# A nanobody against a VapC toxin

The chemical problem at this site is that greasy and charged side chains share one surface. The target, a VapC family toxin of a type II toxin-antitoxin system from the DPANN group, presents isoleucine, phenylalanine and proline alongside glutamate, lysines and an arginine. A binder has to cover the hydrocarbon without stranding the charges.

Target sequence: MKQKYYLDTCIWRDYYENRSDKFRPLGEWALELLNLIIKNKDEILVSELVIKELGTEYSKGRIKDLFEINGVTILFIPTLQQQRFEAIKLSQKRKVHASDALHAVLARDNKAILVSRDNHFLELLDIVDVKKPEDLI

Starting nanobody (VHH): QVQLVESGGGLVQAGGSLRLSCAASGFTSDIDVMYWYRQAPGKEREWVAAIFSEIGIVEYADSVKGRFTISRDNAKNTVYLQMNSLKPEDTAVYYCYVFDGSDYWGQGTQVTVSA

Folding the sequences together gives this model.
Amino acid sequence: MKQKYYLDTCIWRDYYENRSDKFRPLGEWALELLNLIIKNKDEILVSELVIKELGTEYSKGRIKDLFEINGVTILFIPTLQQQRFEAIKLSQKRKVHASDALHAVLARDNKAILVSRDNHFLELLDIVDVKKPEDLI
Amino acid sequence: QVQLVESGGGLVQAGGSLRLSCAASGFTSDIDVMYWYRQAPGKEREWVAAIFSEIGIVEYADSVKGRFTISRDNAKNTVYLQMNSLKPEDTAVYYCYVFDGSDYWGQGTQVTVSA
């Protein structure tokens, strides 16, 4: 069975900009995860929310190029109104941003591992499997 | 003011075709994704198709895949749904939908497919 990965926006940014902090090669870990996904012929899911969040920093052409990674299968998933509604309720109940809740709902409903290093997802671990790139490589 | 206006609905025999249109106006930002939904009598509104215009990707619900085609004319800010090989179970009110901080729905256009 192919594993599905839902990369939140920060992971895409880590990969694209080869980011690091003082002690962590965040971009290299994101690249290693992509290489593992390619090797295993697994799939990456992309939502409207991820595209919109990337659009705040990158041009449309650059976003399109980002998703044309050789050897990676990318599946674009719709965002359903009921998922948006659930995310709002979850955001209010768990005191997380609605966008984080929507990422979690989308990953859950598509049976994907949510890949993120954002600690806000600790409030959502009963809903979705969350992993950092370095925990998967 | 944001508006979505559907047209093209009607009565058609099973096996026939219809082409729906949705004209979008009043948006202050680019619309990245446009959706078609439908609602049959007594049922909840269900997703039918989506077009991710900026990256040139289309997606369909399994029930319509291979029969329906979504497309967009960016110059007119209009999305289309070509519906072929129509079945009685496709009978519904068809809605255009956009999310841009809020939900925006059109008024809907009735499609009726007779046996």

Numbering runs sequentially along each chain and follows no antibody scheme. All structures and outcomes here are computed, with no experiment behind them. Each trial modifies the incumbent, meaning the best design so far, and is compared with it.

In the starting model, binder F52, I55 and I57 gather around target F76, while binder D30 and E54 form salt bridges with target K60. Binder Y35 reaches target E48, P78 and T79, and CDR3 meets target Q81 and R84.

## CDR3 and the end of CDR1

Trial 1 makes the replacement F99Y, which is expected to weaken the complex greatly. Both rings lie against target R84, and the added hydroxyl finds no new partner. The contacts do not explain so large a loss.

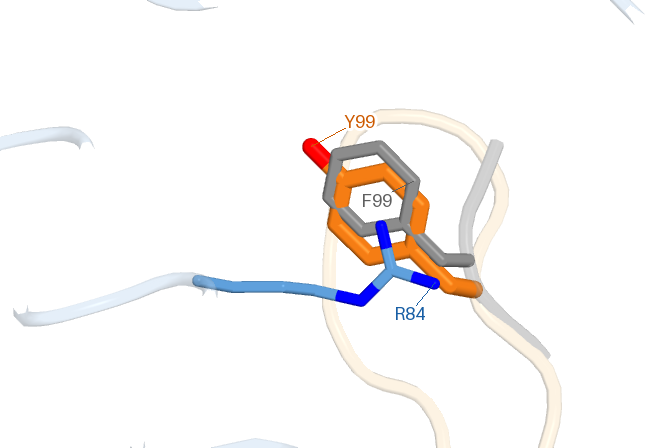
F99Y beside target R84, with the old side chain in gray, the new one in orange and target residues in blue. Dashes in these pictures mark polar contacts in a single prediction; the text counts only contacts that most of the models share.

Trial 2 combines Y35P, E59I and F99D, and its predicted affinity is far lower than the incumbent's. No reliable pose emerges. Proline cannot supply the hydrogen bonds that binder Y35 makes to target E48 and the T79 backbone, and aspartate removes the ring beside target R84. Either could matter, as could the change at binder E59, which only grazes target F76.

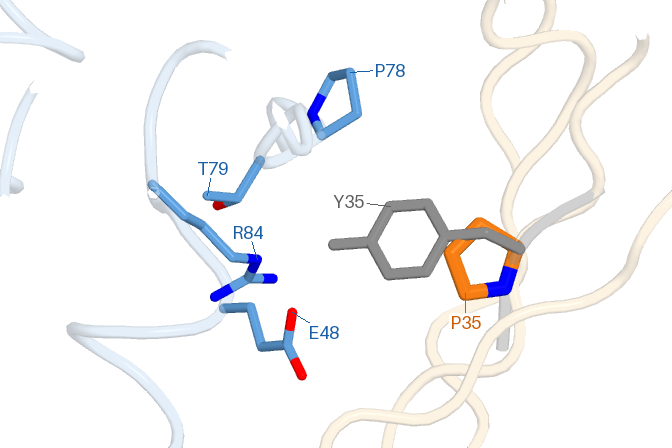
Y35P with target E48, P78, T79 and R84, the variant laid onto the earlier design's pose.

In trial 3, predicted affinity after Y35D and D103E stands far below the incumbent's, again without a dependable pose. Aspartate at binder position 35 would bring negative charge toward target E48, while the longer glutamate at 103 might disturb the hydrogen bond to target Q81. The two effects cannot be separated.

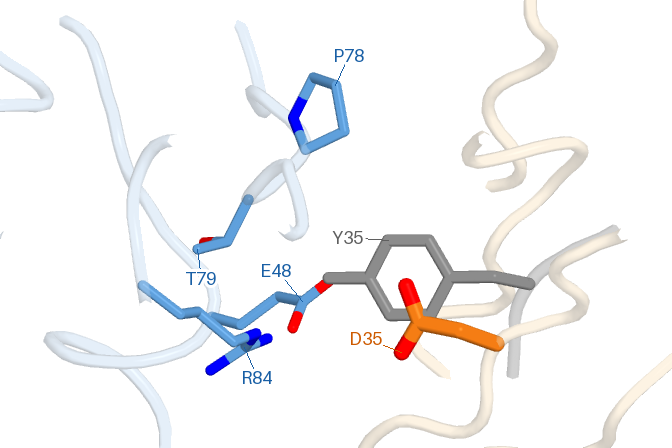
Y35D with target E48, P78, T79 and R84.

## CDR1 and the neighboring CDR2 loop

Trial 4 introduces I31L and D32N, and the complex is likely tighter than the incumbent's. Neither original residue holds a steady contact. Now L31 rests against target K52, G55 and K60, and N32 just reaches K52. Binder V33 and Y35 gain contact with target F76, although hydrogen bonds to the target backbone at T79 and Q81 disappear.

Leucine branches farther from the backbone than isoleucine, which may help it reach the lysines' hydrocarbon stems. The credit belongs to the pair, and both replacements carry forward.

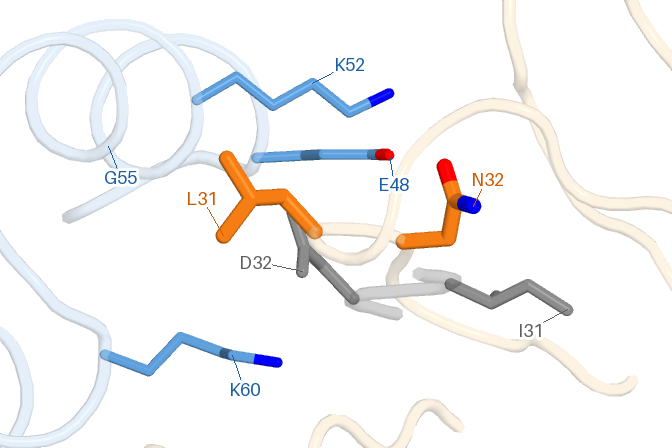
I31L and D32N with target E48, K52, G55 and K60, the old binder laid onto the new pose.

Trial 5, with Y35S, I57K and Y97F, gives a much worse predicted binder that cannot be placed with confidence. Serine is probably too short to reach target E48 as Y35 does, and lysine puts a charge where binder I57 covers target I51 and F76. Binder Y97, which only brushes target R84 here, also loses its hydroxyl. No single cause stands out.

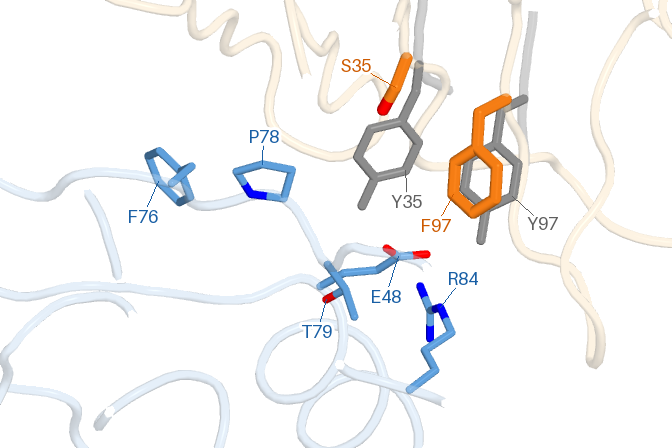
Y35S and Y97F with target E48, F76, P78, T79 and R84.

If I55V is introduced alone, as in trial 6, binding is predicted to weaken. In this incumbent, binder I55 nestles among target I51, K60, I63, K64 and F67. Valine, a carbon shorter, keeps only K64, and binder D103 loses its packing against target Q81. In this particular arrangement, the smaller side chain seems to leave the patch underfilled.

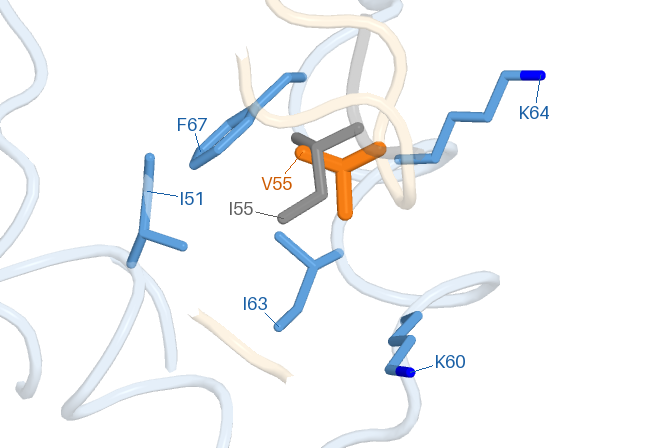
I55V with target I51, K60, I63, K64 and F67.

Trial 7 pairs L31D with Y35H and is expected to loosen the complex. D31 barely reaches target K60, giving up the leucine's packing, and binder D30 loses its salt bridge to that lysine. H35 still hydrogen-bonds to target E48 but no longer covers F76 or P78. Both replacements shed nonpolar contact, which plausibly accounts for the result.

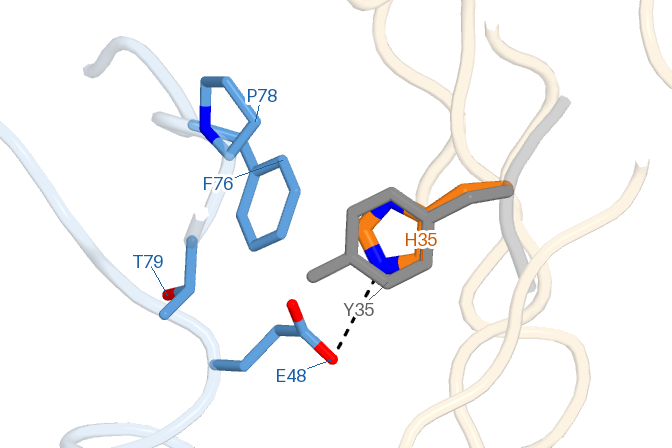
Y35H with target E48, F76, P78 and T79.

## CDR2 and the surface around target F76 and K60

For F52Y with F99Y, in trial 8, predicted affinity is lower than the incumbent's. Binder Y52 keeps target I51, trades K60 for F76 and hydrogen-bonds to the I77 backbone, while Y99 repeats the contacts of F99. Meanwhile binder L31 leaves target G55, and binder V33 and Y35 leave target F76. The new hydrogen bond apparently does not repay the lost packing.

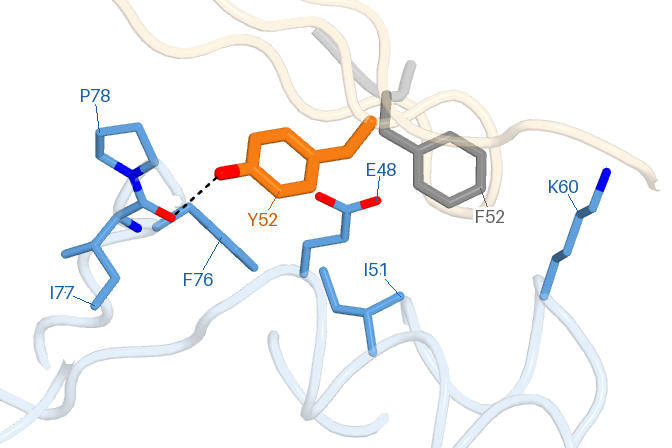
F52Y with target E48, I51, K60, F76, I77 and P78.

Trial 9 brings I55Q and E59L, after which predicted affinity falls far below the incumbent's. The pose shifts. Of the patch that binder I55 covers, Q55 retains only target I51, while L59 lies against target F76 as the glutamate did. Binder D30 and L31 lose their hold on target K60. A polar amide may suit this patch poorly, though its effect is not isolated.

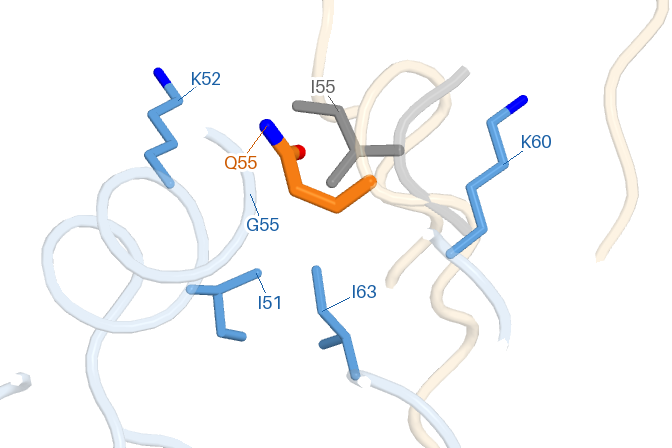
I55Q with target I51, K52, G55, K60 and I63, the old binder laid onto the new pose.

With D30G, E54N and Y97D, in trial 10, the complex is likely looser than the incumbent's. The acids that pair with target K60 are gone, and the binder settles differently. Its new D97 takes up that lysine, N54 hydrogen-bonds to target E48, and G30 skims target F76, I77 and P78. These contacts belong to a rearranged interface, so they say little about each replacement in the previous pose.

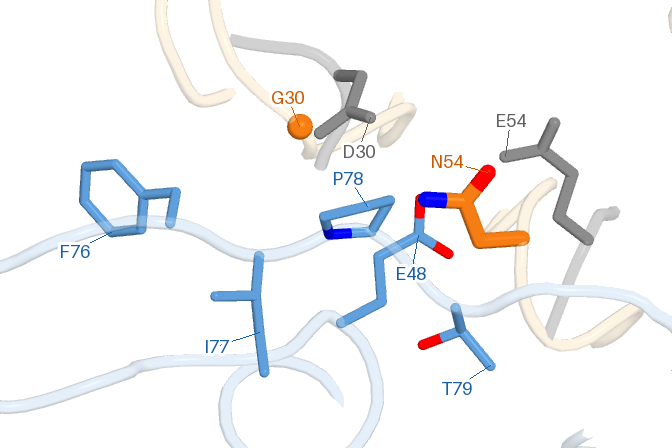
E54N and D30G with target E48, F76, I77, P78 and T79, the old binder laid onto the new pose.

Trial 11 makes E54L alone: a better binder, by prediction. The glutamate's salt bridge to target K60 gives way to leucine packing against K60, I63 and K64. Binder L31 gains target I51, binder V33 makes a backbone hydrogen bond with target E48, and binder Y35 recovers its bond to the target T79 backbone, though some packing on target F76 and L80 is lost.

An exposed salt bridge competes with water and is often worth little, so covering the isoleucine and the lysine stems may pay better. L54 joins the incumbent.

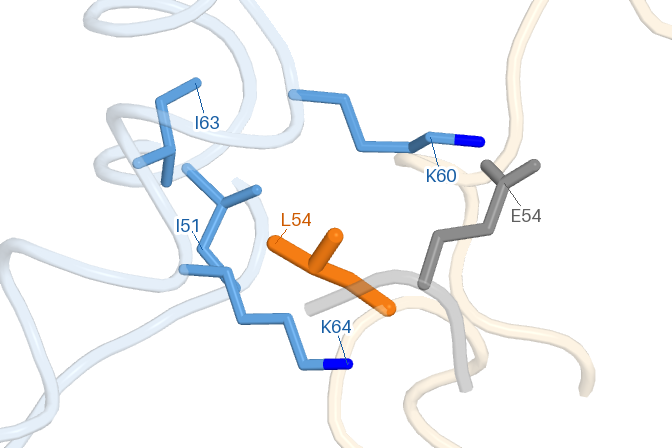
E54L with target I51, K60, I63 and K64.

## The polar and aromatic contacts of CDR1 and CDR2

If D30N and N32R are introduced, as in trial 12, binding is predicted to weaken sharply. N30 still touches target K60 but cannot form a salt bridge. R32 finds no steady partner, whereas N32 hydrogen-bonds to target K52. Together they make the loop more positive opposite these lysines, so repulsion is a reasonable suspect.

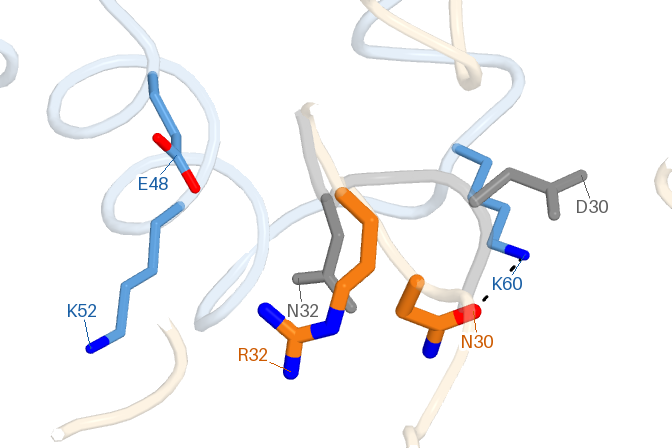
D30N and N32R with target E48, K52 and K60.

Trial 13 is F52L, which is expected to weaken the complex severely. Binder F52 spans target I51, F76 and I77, and with leucine no credible pose remains. Since both residues are hydrophobic, the ring's breadth and flat shape are probably what matter.

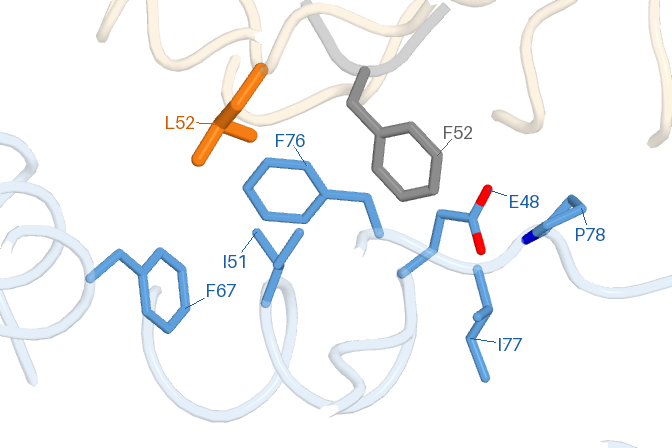
F52L with target E48, I51, F67, F76, I77 and P78.

For Y35R, in trial 14, predicted affinity is far lower than the incumbent's. Arginine might seem a natural partner for target E48, yet the model finds no trustworthy pose. Tyrosine hydrogen-bonds to E48 and the T79 backbone while packing against P78 and T79, a combination that a flexible, charged chain seems unable to reproduce.

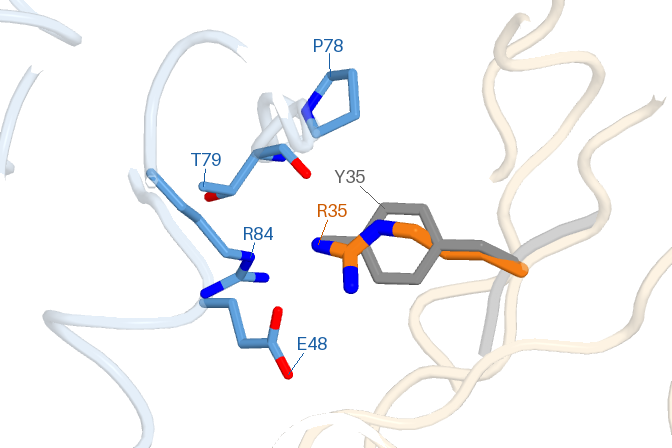
Y35R with target E48, P78, T79 and R84, the variant laid onto the earlier design's pose.

In trial 15, F52Y and L54T leave predicted affinity far below the incumbent's. Binder Y52 again bonds to the target I77 backbone, but loses packing on F76 and I77 while touching E48. T54 reaches target I51 and K60 but not I63 or K64, and binder Y37 loses its bond to the target Q81 backbone. The threonine's poorer coverage fits trial 11, though the tyrosine may share the blame.

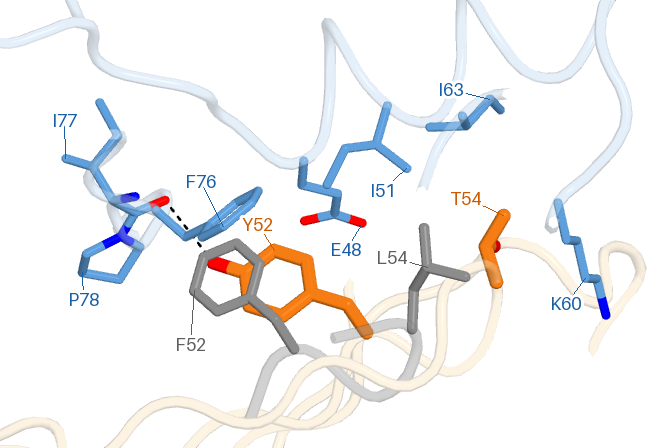
F52Y and L54T with target E48, I51, K60, I63, F76, I77 and P78.

## The loops facing target K52 and K60

Trial 16 combines D30E, I55V and F99Y, and the complex is likely tighter than the incumbent's. E30 lies against target K60 without the aspartate's salt bridge. V55 touches target F76, just as I55 does in this background. Y99 keeps target R84 and adds a backbone hydrogen bond with target K52, while binder Y97 gains packing on target Q81. All three replacements carry forward.

I55V and F99Y each lost ground alone in earlier backgrounds, so context evidently matters. Binder L54 now covers much of the patch that I55 occupied in trial 6, which may make valine affordable.

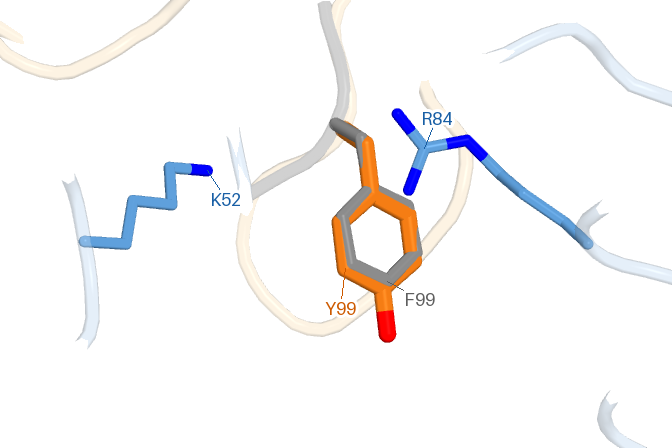
F99Y with target K52 and R84.

Trial 17 is the reversal E30D: a worse predicted binder. The salt bridge to target K60 returns, but binder L31 loses target I51, and binder N32 and V33 lose their hydrogen bonds with target K52 and E48, respectively. This isolates a benefit of glutamate in this background. Its extra methylene may let it touch the lysine while the rest of CDR1 stays seated.

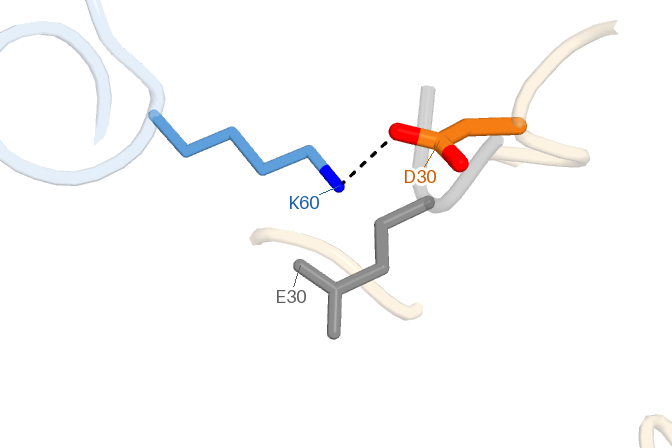
E30D with target K60, the old binder laid onto the new pose.

If T28D is introduced, as in trial 18, binding is predicted to stay about the same. Binder T28 has no steady contact, whereas D28 forms a salt bridge with target K60, as E30 now does too. However, E30 loses its packing on that lysine and binder L31 leaves target I51. The gains and losses appear to cancel, and the incumbent stays.

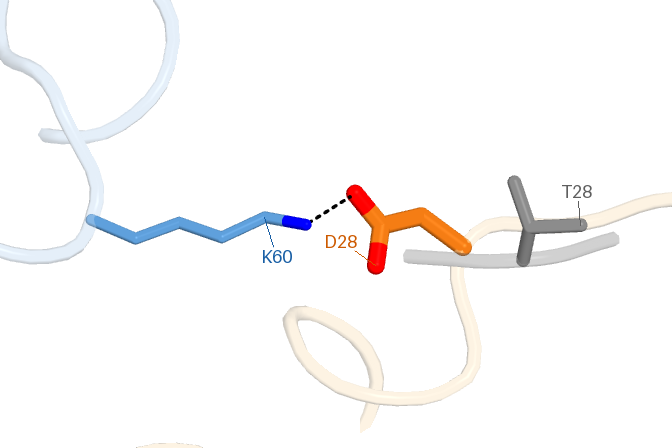
T28D with target K60.

## The whole interface

The best design is that of trial 16, carrying D30E, I31L, D32N, E54L, I55V and F99Y. Its interface is modelled with confidence, and it is predicted to bind far better than the starting nanobody.

Final sequence: QVQLVESGGGLVQAGGSLRLSCAASGFTSELNVMYWYRQAPGKEREWVAAIFSLVGIVEYADSVKGRFTISRDNAKNTVYLQMNSLKPEDTAVYYCYVYDGSDYWGQGTQVTVSA

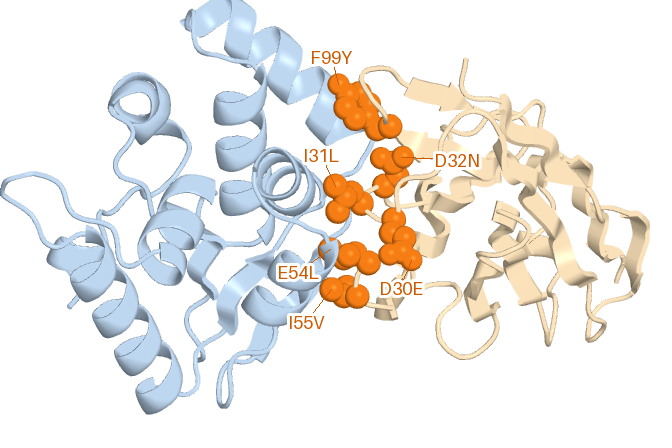
The final complex, with the target in pale blue, the binder in pale orange and the side chains that differ from the start as orange spheres.

The predictions favor an aromatic center: binder Y35 joining target E48, P78 and T79, and binder F52 covering target I51, F76 and I77. Every variant that alters either fares worse, although only Y35R and F52L do so in isolation. Around them, the models favor leucine at binder position 54 against target K60, I63 and K64, and leucine at 31 with asparagine at 32 facing target I51 and K52. Glutamate is preferred to aspartate at 30.

Binder positions 55 and 57 appear to suit aliphatic side chains beside target F76, and 99 an aromatic ring against target R84, with the exact choice at 55 and 99 depending on the rest of the design. Binder Y37, W47, Y97, D103 and W105 complete the modelled interface from target P78 to R84, though their individual worth is untested.

The predictions argue against positive charge in CDR1, small or polar substitutes at the packing positions, and salt bridges gained at the expense of fit. Target K60 seems best treated as a surface to pack against as well as a charge to pair with.